# Reshaping a minibinder against a bacterial sulfurtransferase

A loop methionine, flexible and oily, is the landmark of this site on a sulfurtransferase from Betaproteobacteria. The site also includes a helix carrying a phenylalanine, and a polar patch of glutamates, histidines and an arginine.

Target sequence: MVEQMDGATVAEARANELAKAVFLDVREPWEFDLARIENSVNIPMSTLVSRVEEVRALQQAADSTSIAPIVVICHHGVRSLQCANFLSKHGLDRLINLSGGIAAWSARVDPTVPQY

The binder has 65 residues in three helices.

Starting sequence: SEERKEELIQTNLELIGLYLKARLSEELIEEFKEEGREVLENVTIEEIEQANRELYRDYMEKKRQ

Every structure and every change in binding described here is computed, not measured. Each design in this ranked series adds substitutions to the best design so far and is compared with it.

## Design 1: E31A/E38D/A51L

The model suggests that E31A/E38D/A51L leaves affinity far lower than before. Originally, binder E31 hydrogen-bonds to target H90, binder E38 forms a salt bridge with target K89, and binder A51 rests on target V78. The variant cannot be placed reliably, so no single substitution can be blamed.

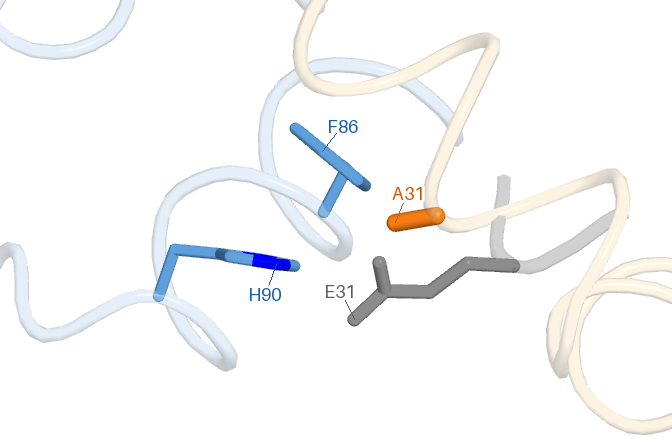
E31A overlaid on the earlier pose, with the old side chain gray, the new one orange, and target F86 and H90 blue. Only one of the repeated predictions is pictured each time, with dashes for its possible hydrogen bonds; some don't hold up in repeat predictions, and the text doesn't count them.

## Design 2: F32M/E35A/K62L

Judged against the starting design, F32M/E35A/K62L greatly improves predicted binding. On helix 2, methionine meets the same target residues as the phenylalanine it replaces: M45, V49, Q82, C83 and F86. Binder A35 keeps its backbone hydrogen bond to target N85 and now nestles against N85 and F86 as well as K89. On helix 3, L62 gives up a salt bridge to target E28.

Elsewhere, binder Y19 gains a hydrogen bond to the backbone of target S46, and binder E38 gains one to target N85. Slimmer side chains may let helix 2 settle better, though this design cannot divide the credit. All three substitutions carry forward.

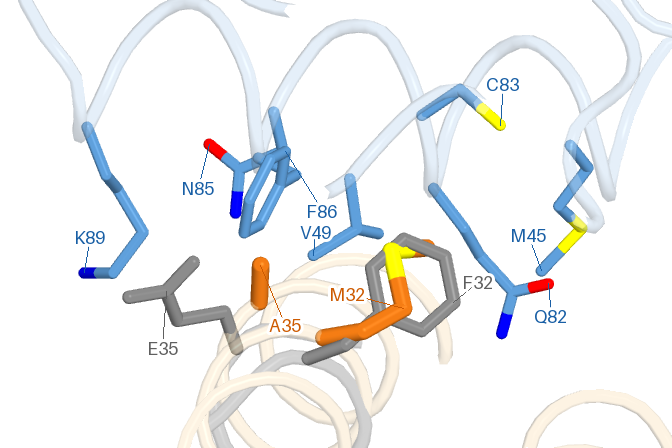
F32M and E35A among target M45, V49, N85, F86 and K89.

## Design 3: T11K

T11K brings a predicted gain in complex formation. Neither threonine nor lysine at this helix 1 position keeps a steady hold on the target, so the contacts do not explain the gain. K11 joins the best design so far.

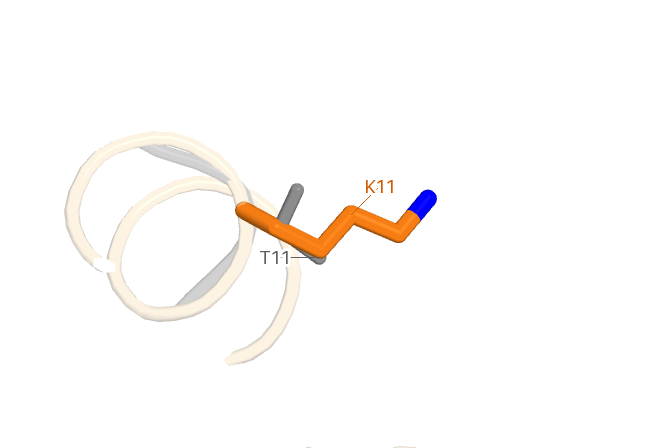
T11K, with no target residue near enough to draw.

## Design 4: V39L/R57F/D58Y

For V39L/R57F/D58Y, the computed verdict is strongly destabilizing for binding. Binder L39 loses touch with target Q82. On helix 3, the substitutions at 57 and 58 remove salt bridges to target E31 and R79, respectively. The new tyrosine hydrogen-bonds to both, but that may be a poor trade for paired charges.

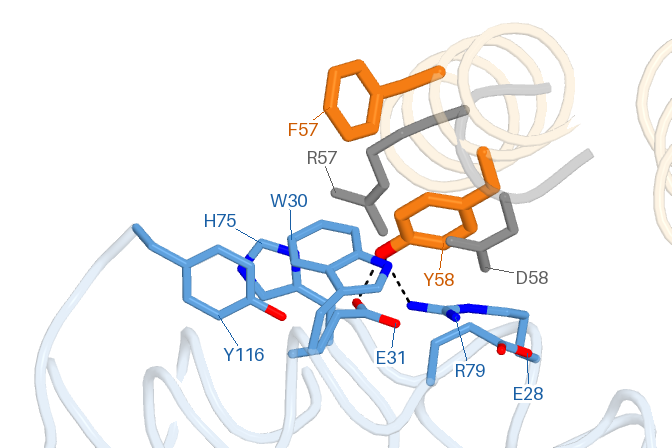
D58Y and R57F beside target E28, W30, E31 and R79.

## Design 5: I16H/V39R/R57H

In the model, I16H/V39R/R57H seems highly unfavorable to binding, and no dependable pose emerges. Binder I16 normally touches target M45, and binder V39 lies against target L81, Q82 and N85. Polar replacements may suit those spots poorly, while histidine at 57 probably cannot keep the salt bridge to target E31.

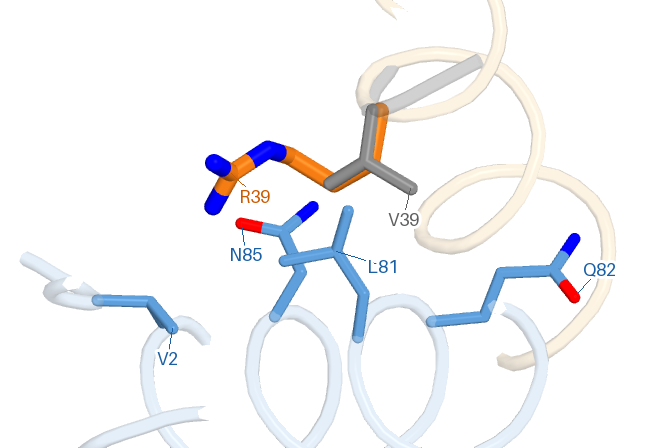
V39R with target L81, Q82 and N85.

## Design 6: T44S/Q50E/D58E

After T44S/Q50E/D58E, binding is expected to be reduced. Binder loop position 44 still has no steady partner, and binder E50 keeps the hydrogen bond to target H76. Binder E58 retains the salt bridge to target R79 and adds a hydrogen bond to target W30. Binder Y19 loses its bond to the target S46 backbone, but the contacts offer no clear cause.

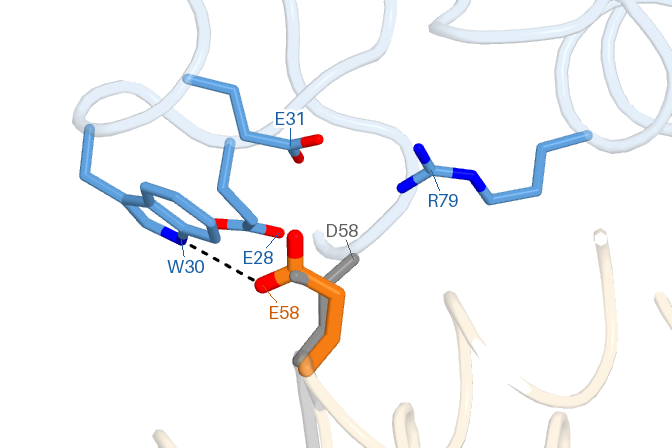
D58E near target E28, W30, E31 and R79.

## Design 7: N12I/E31I/A35K

The model suggests that N12I/E31I/A35K leaves affinity much lower, with the binder's placement uncertain. Isoleucine side chains cannot reproduce the hydrogen bonds from binder N12 to target Q82 or binder E31 to target H90. Lysine at 35 may also crowd the target helix and repel its K89.

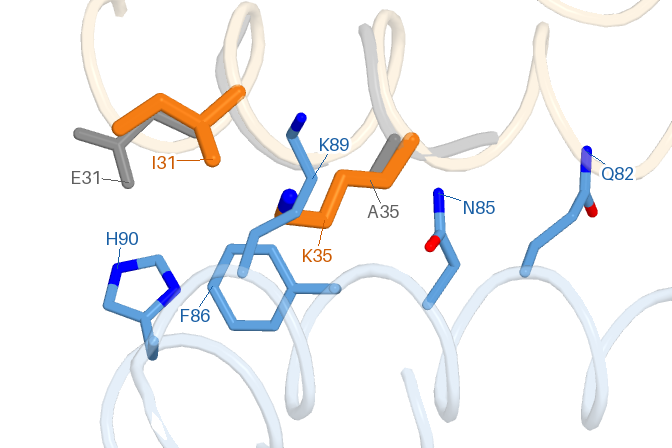
A35K and E31I overlaid on the earlier pose, near target N85, F86, K89 and H90.

## Design 8: E54Q

Against the best design so far, E54Q makes essentially no change to predicted binding. This helix 3 residue loses its salt bridge to target R79 but still leans on it, and its hydrogen bond moves from target H76 to H75. A neutral side chain of similar reach apparently suffices. The binder keeps E54.

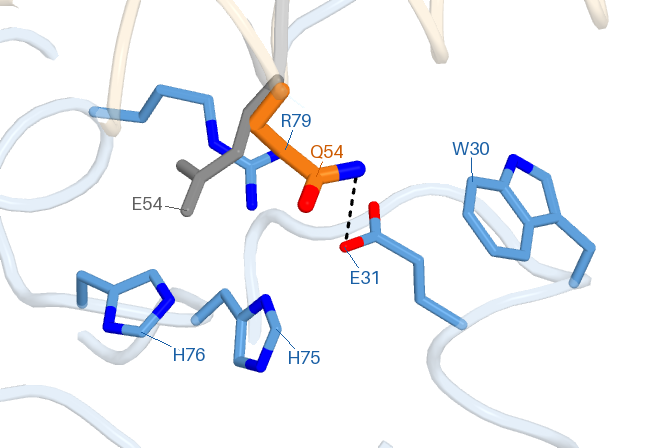
E54Q beside target H75, H76 and R79.

## Design 9: L55E

L55E brings a large predicted loss in complex formation. The leucine on helix 3 contacts both target M45 and R79, whereas glutamate touches only R79 and forms no salt bridge with it. Binder M32 also loses target M45. A charge probably fits badly at the edge of this hydrophobic cluster.

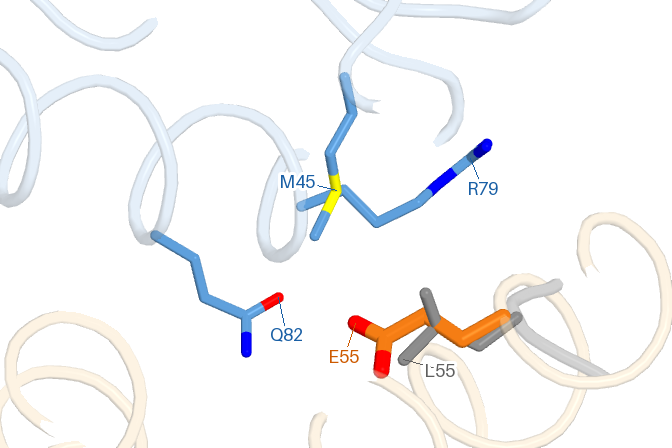
L55E with target M45, R79 and Q82.

## Design 10: Y19N

Y19N is computed to destabilize binding severely. From helix 1, the tyrosine lies across target E28, M45 and S46, hydrogen-bonding to E28 and the S46 backbone. Asparagine only grazes S46. Although polar, it seems too short to reach the same partners.

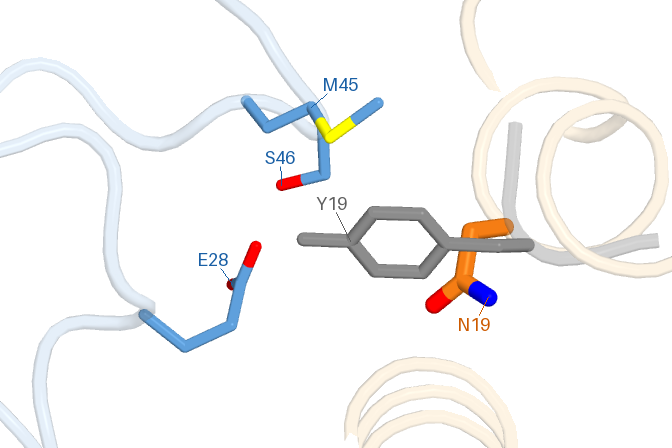
Y19N facing target E28, M45 and S46.

## Design 11: A35E

Placed in the best design so far, A35E seems unfavorable to modelled binding. The glutamate keeps the backbone hydrogen bond to target N85 but no longer packs against that residue. Because this reverses one substitution from design 2, it isolates a benefit of alanine, probably its closer fit against the target helix.

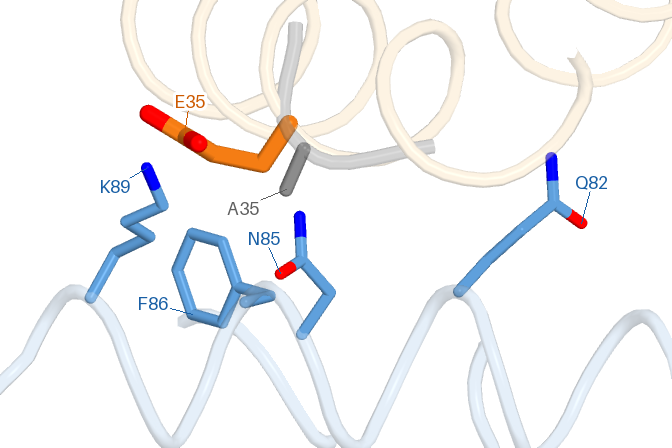
A35E alongside target N85, F86 and K89.

## Design 12: Y19N/V39G/E47W

After Y19N/V39G/E47W, predicted binding is sharply reduced, and the model settles on no trustworthy pose. Y19N is already costly alone. Glycine at 39 also removes the side chain that meets target L81, Q82 and N85. The effect of tryptophan at 47, where glutamate only brushes target V78, cannot be separated out.

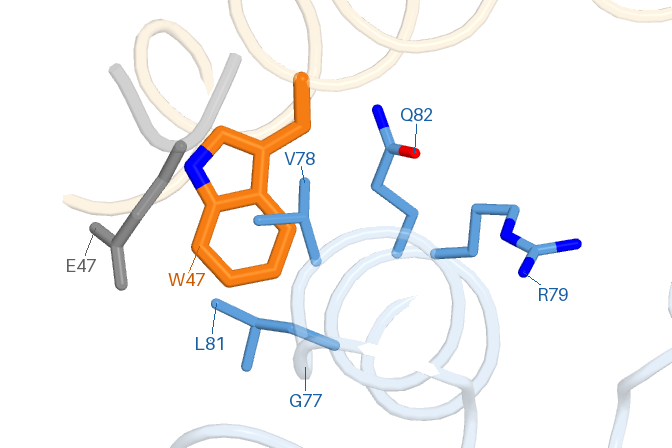
E47W overlaid on the earlier pose, near target V78, R79 and L81.

## Design 13: M32N/E38Q/E47I

The model suggests that M32N/E38Q/E47I leaves affinity far lower. Without a reliable structure, the reasons are guesses. Asparagine at 32 would put a short polar group among target M45, V49 and F86, and glutamine at 38 lacks the charge that pairs with target K89.

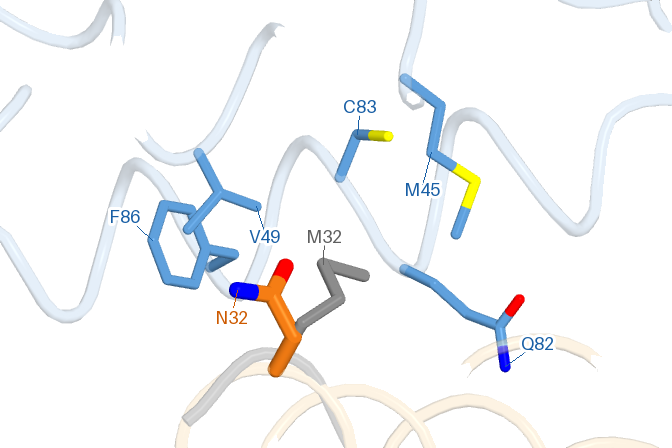
M32N overlaid on the earlier pose, among target M45, V49, C83 and F86.

## Design 14: L20A/L24V/A35I

Compared with the best design so far, L20A/L24V/A35I greatly diminishes predicted binding. Binder A20 hardly reaches target S46, while binder V24 keeps target V49 and adds T47. Binder I35 loses the backbone hydrogen bond to target N85, and binder Y19 and M32 both lose target M45. Bulk at 35 may displace the binder, though the other substitutions could contribute.

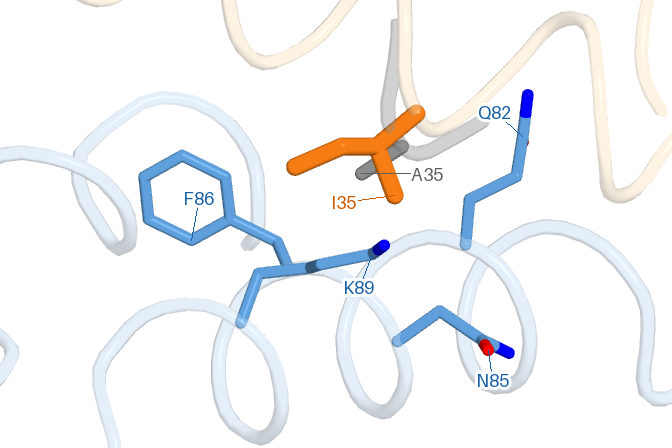
A35I against target N85, F86 and K89.

## Design 15: Y19F

Y19F causes a large computed loss in complex formation. The ring still lies on target E28, M45 and S46, but the hydrogen bonds to E28 and the S46 backbone disappear. Binder M32 also slips off target M45. Phenylalanine lacks only tyrosine's hydroxyl, so this result and Y19N together suggest that the position needs a polar tip held at a ring's length.

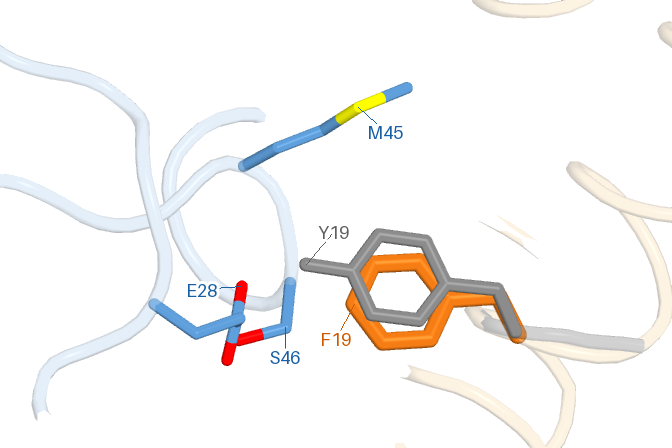
Y19F with target E28, M45 and S46.

## Design 16: L24A

L24A is predicted to stabilize binding. Shortening this loop residue nearly removes its contact with target V49, while binder L28 gains target S50 and binder L62 gains target E28. The smaller side chain may let other parts of the binder seat better. A24 carries forward into the best design so far.

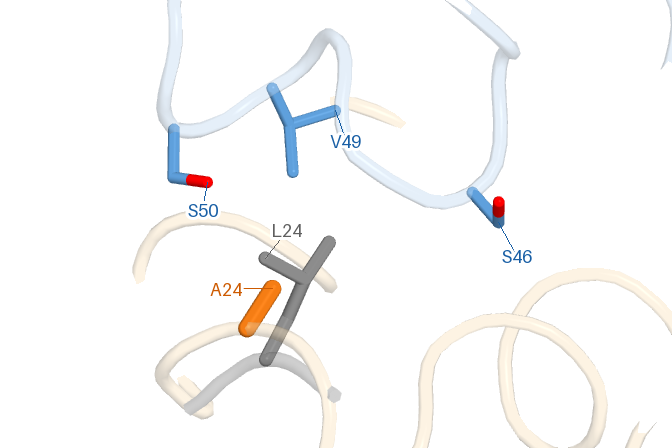
L24A near target S46, V49 and S50.

## Design 17: Y19Q/L20F/L40R

Y19Q/L20F/L40R appears very unfavorable to binding in the model. Binder Q19 touches only target S46 and makes none of tyrosine's hydrogen bonds. Binder F20 adds contact with target M45, and binder R40 finds no lasting partner. Losing the tyrosine is a plausible cause, given the single substitutions at 19.

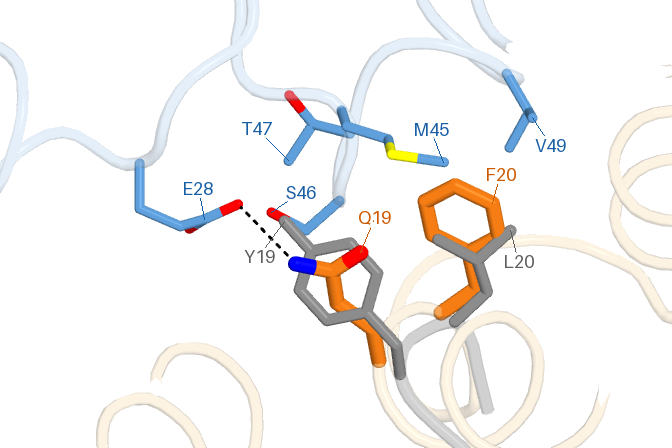
L20F and Y19Q beside target E28, M45, S46 and V49.

## Design 18: R23E

After R23E, expected binding is about unchanged. The binder's loop arginine only skims target S46 and S50, and glutamate rests on target T47 instead. Binder Y19 loses its bond to the target S46 backbone, which hints that its bond to target E28 matters more. R23 stays.

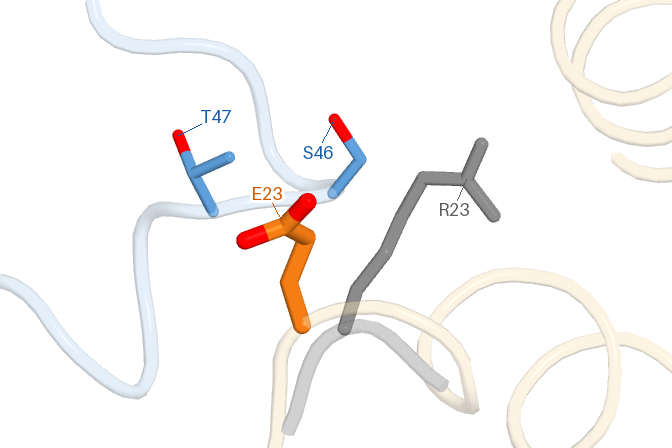
R23E next to target S46 and T47.

## Design 19: L20E/E38S/E54T

The model suggests that L20E/E38S/E54T leaves affinity far lower than before. Binder E20 still meets target S46 and V49, but now sets a charge against that valine. The substitutions at 38 and 54 remove salt bridges to target K89 and R79, and T54 also loses the hydrogen bond to target H76. Since E54Q is tolerated, the missing charge at 54 is unlikely to explain the drop alone.

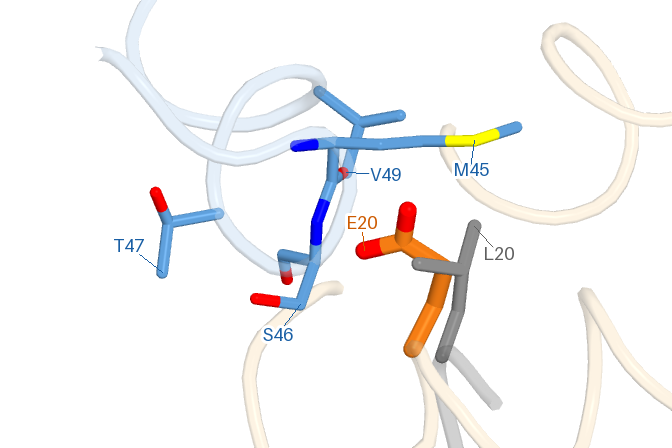
L20E among target M45, S46, T47 and V49.

## The best design overall

Design 16 ranks highest, with predicted binding far better than the start. It carries T11K/L24A/F32M/E35A/K62L, and its interface is modelled with confidence.

Final sequence: SEERKEELIQKNLELIGLYLKARASEELIEEMKEAGREVLENVTIEEIEQANRELYRDYMELKRQ

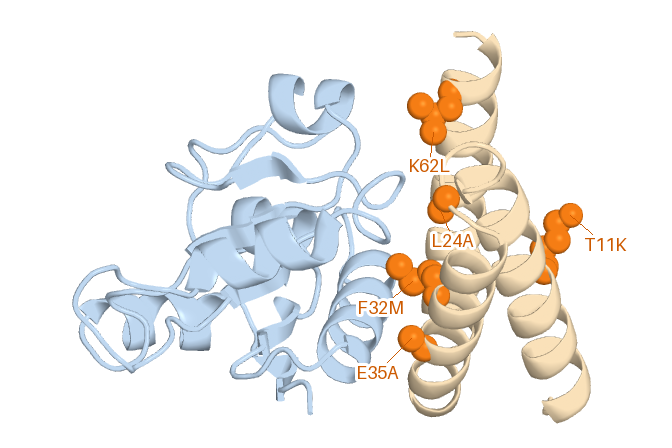
The final complex, with the target pale blue, the binder pale orange, and side chains that differ from the start as orange spheres.

## What this target wants from a binder

The predictions favor hydrophobic cover around target M45 and V49, supplied by binder I16, L20, L28, M32 and L55. Beside it, they strongly favor tyrosine at binder position 19, whose ring packs against the target loop while its hydroxyl reaches target E28.

Along the target helix bearing N85, F86 and K89, the favored binder has a small alanine at 35, with V39 for packing and E38 for a salt bridge. At the polar patch, it pairs R57 with target E31, and E54 and D58 with target R79, although glutamine also serves at 54. Support for binder positions 32, 38, 39, 57 and 58 is less certain, because they change only in combinations. Away from the main contacts, the predictions also prefer alanine at 24 and lysine at 11.

The clearest things to avoid, according to the model, are shortening binder Y19 or removing its hydroxyl, putting a negative charge at 55, and enlarging 35. Polar replacements elsewhere in the hydrophobic cover look risky too.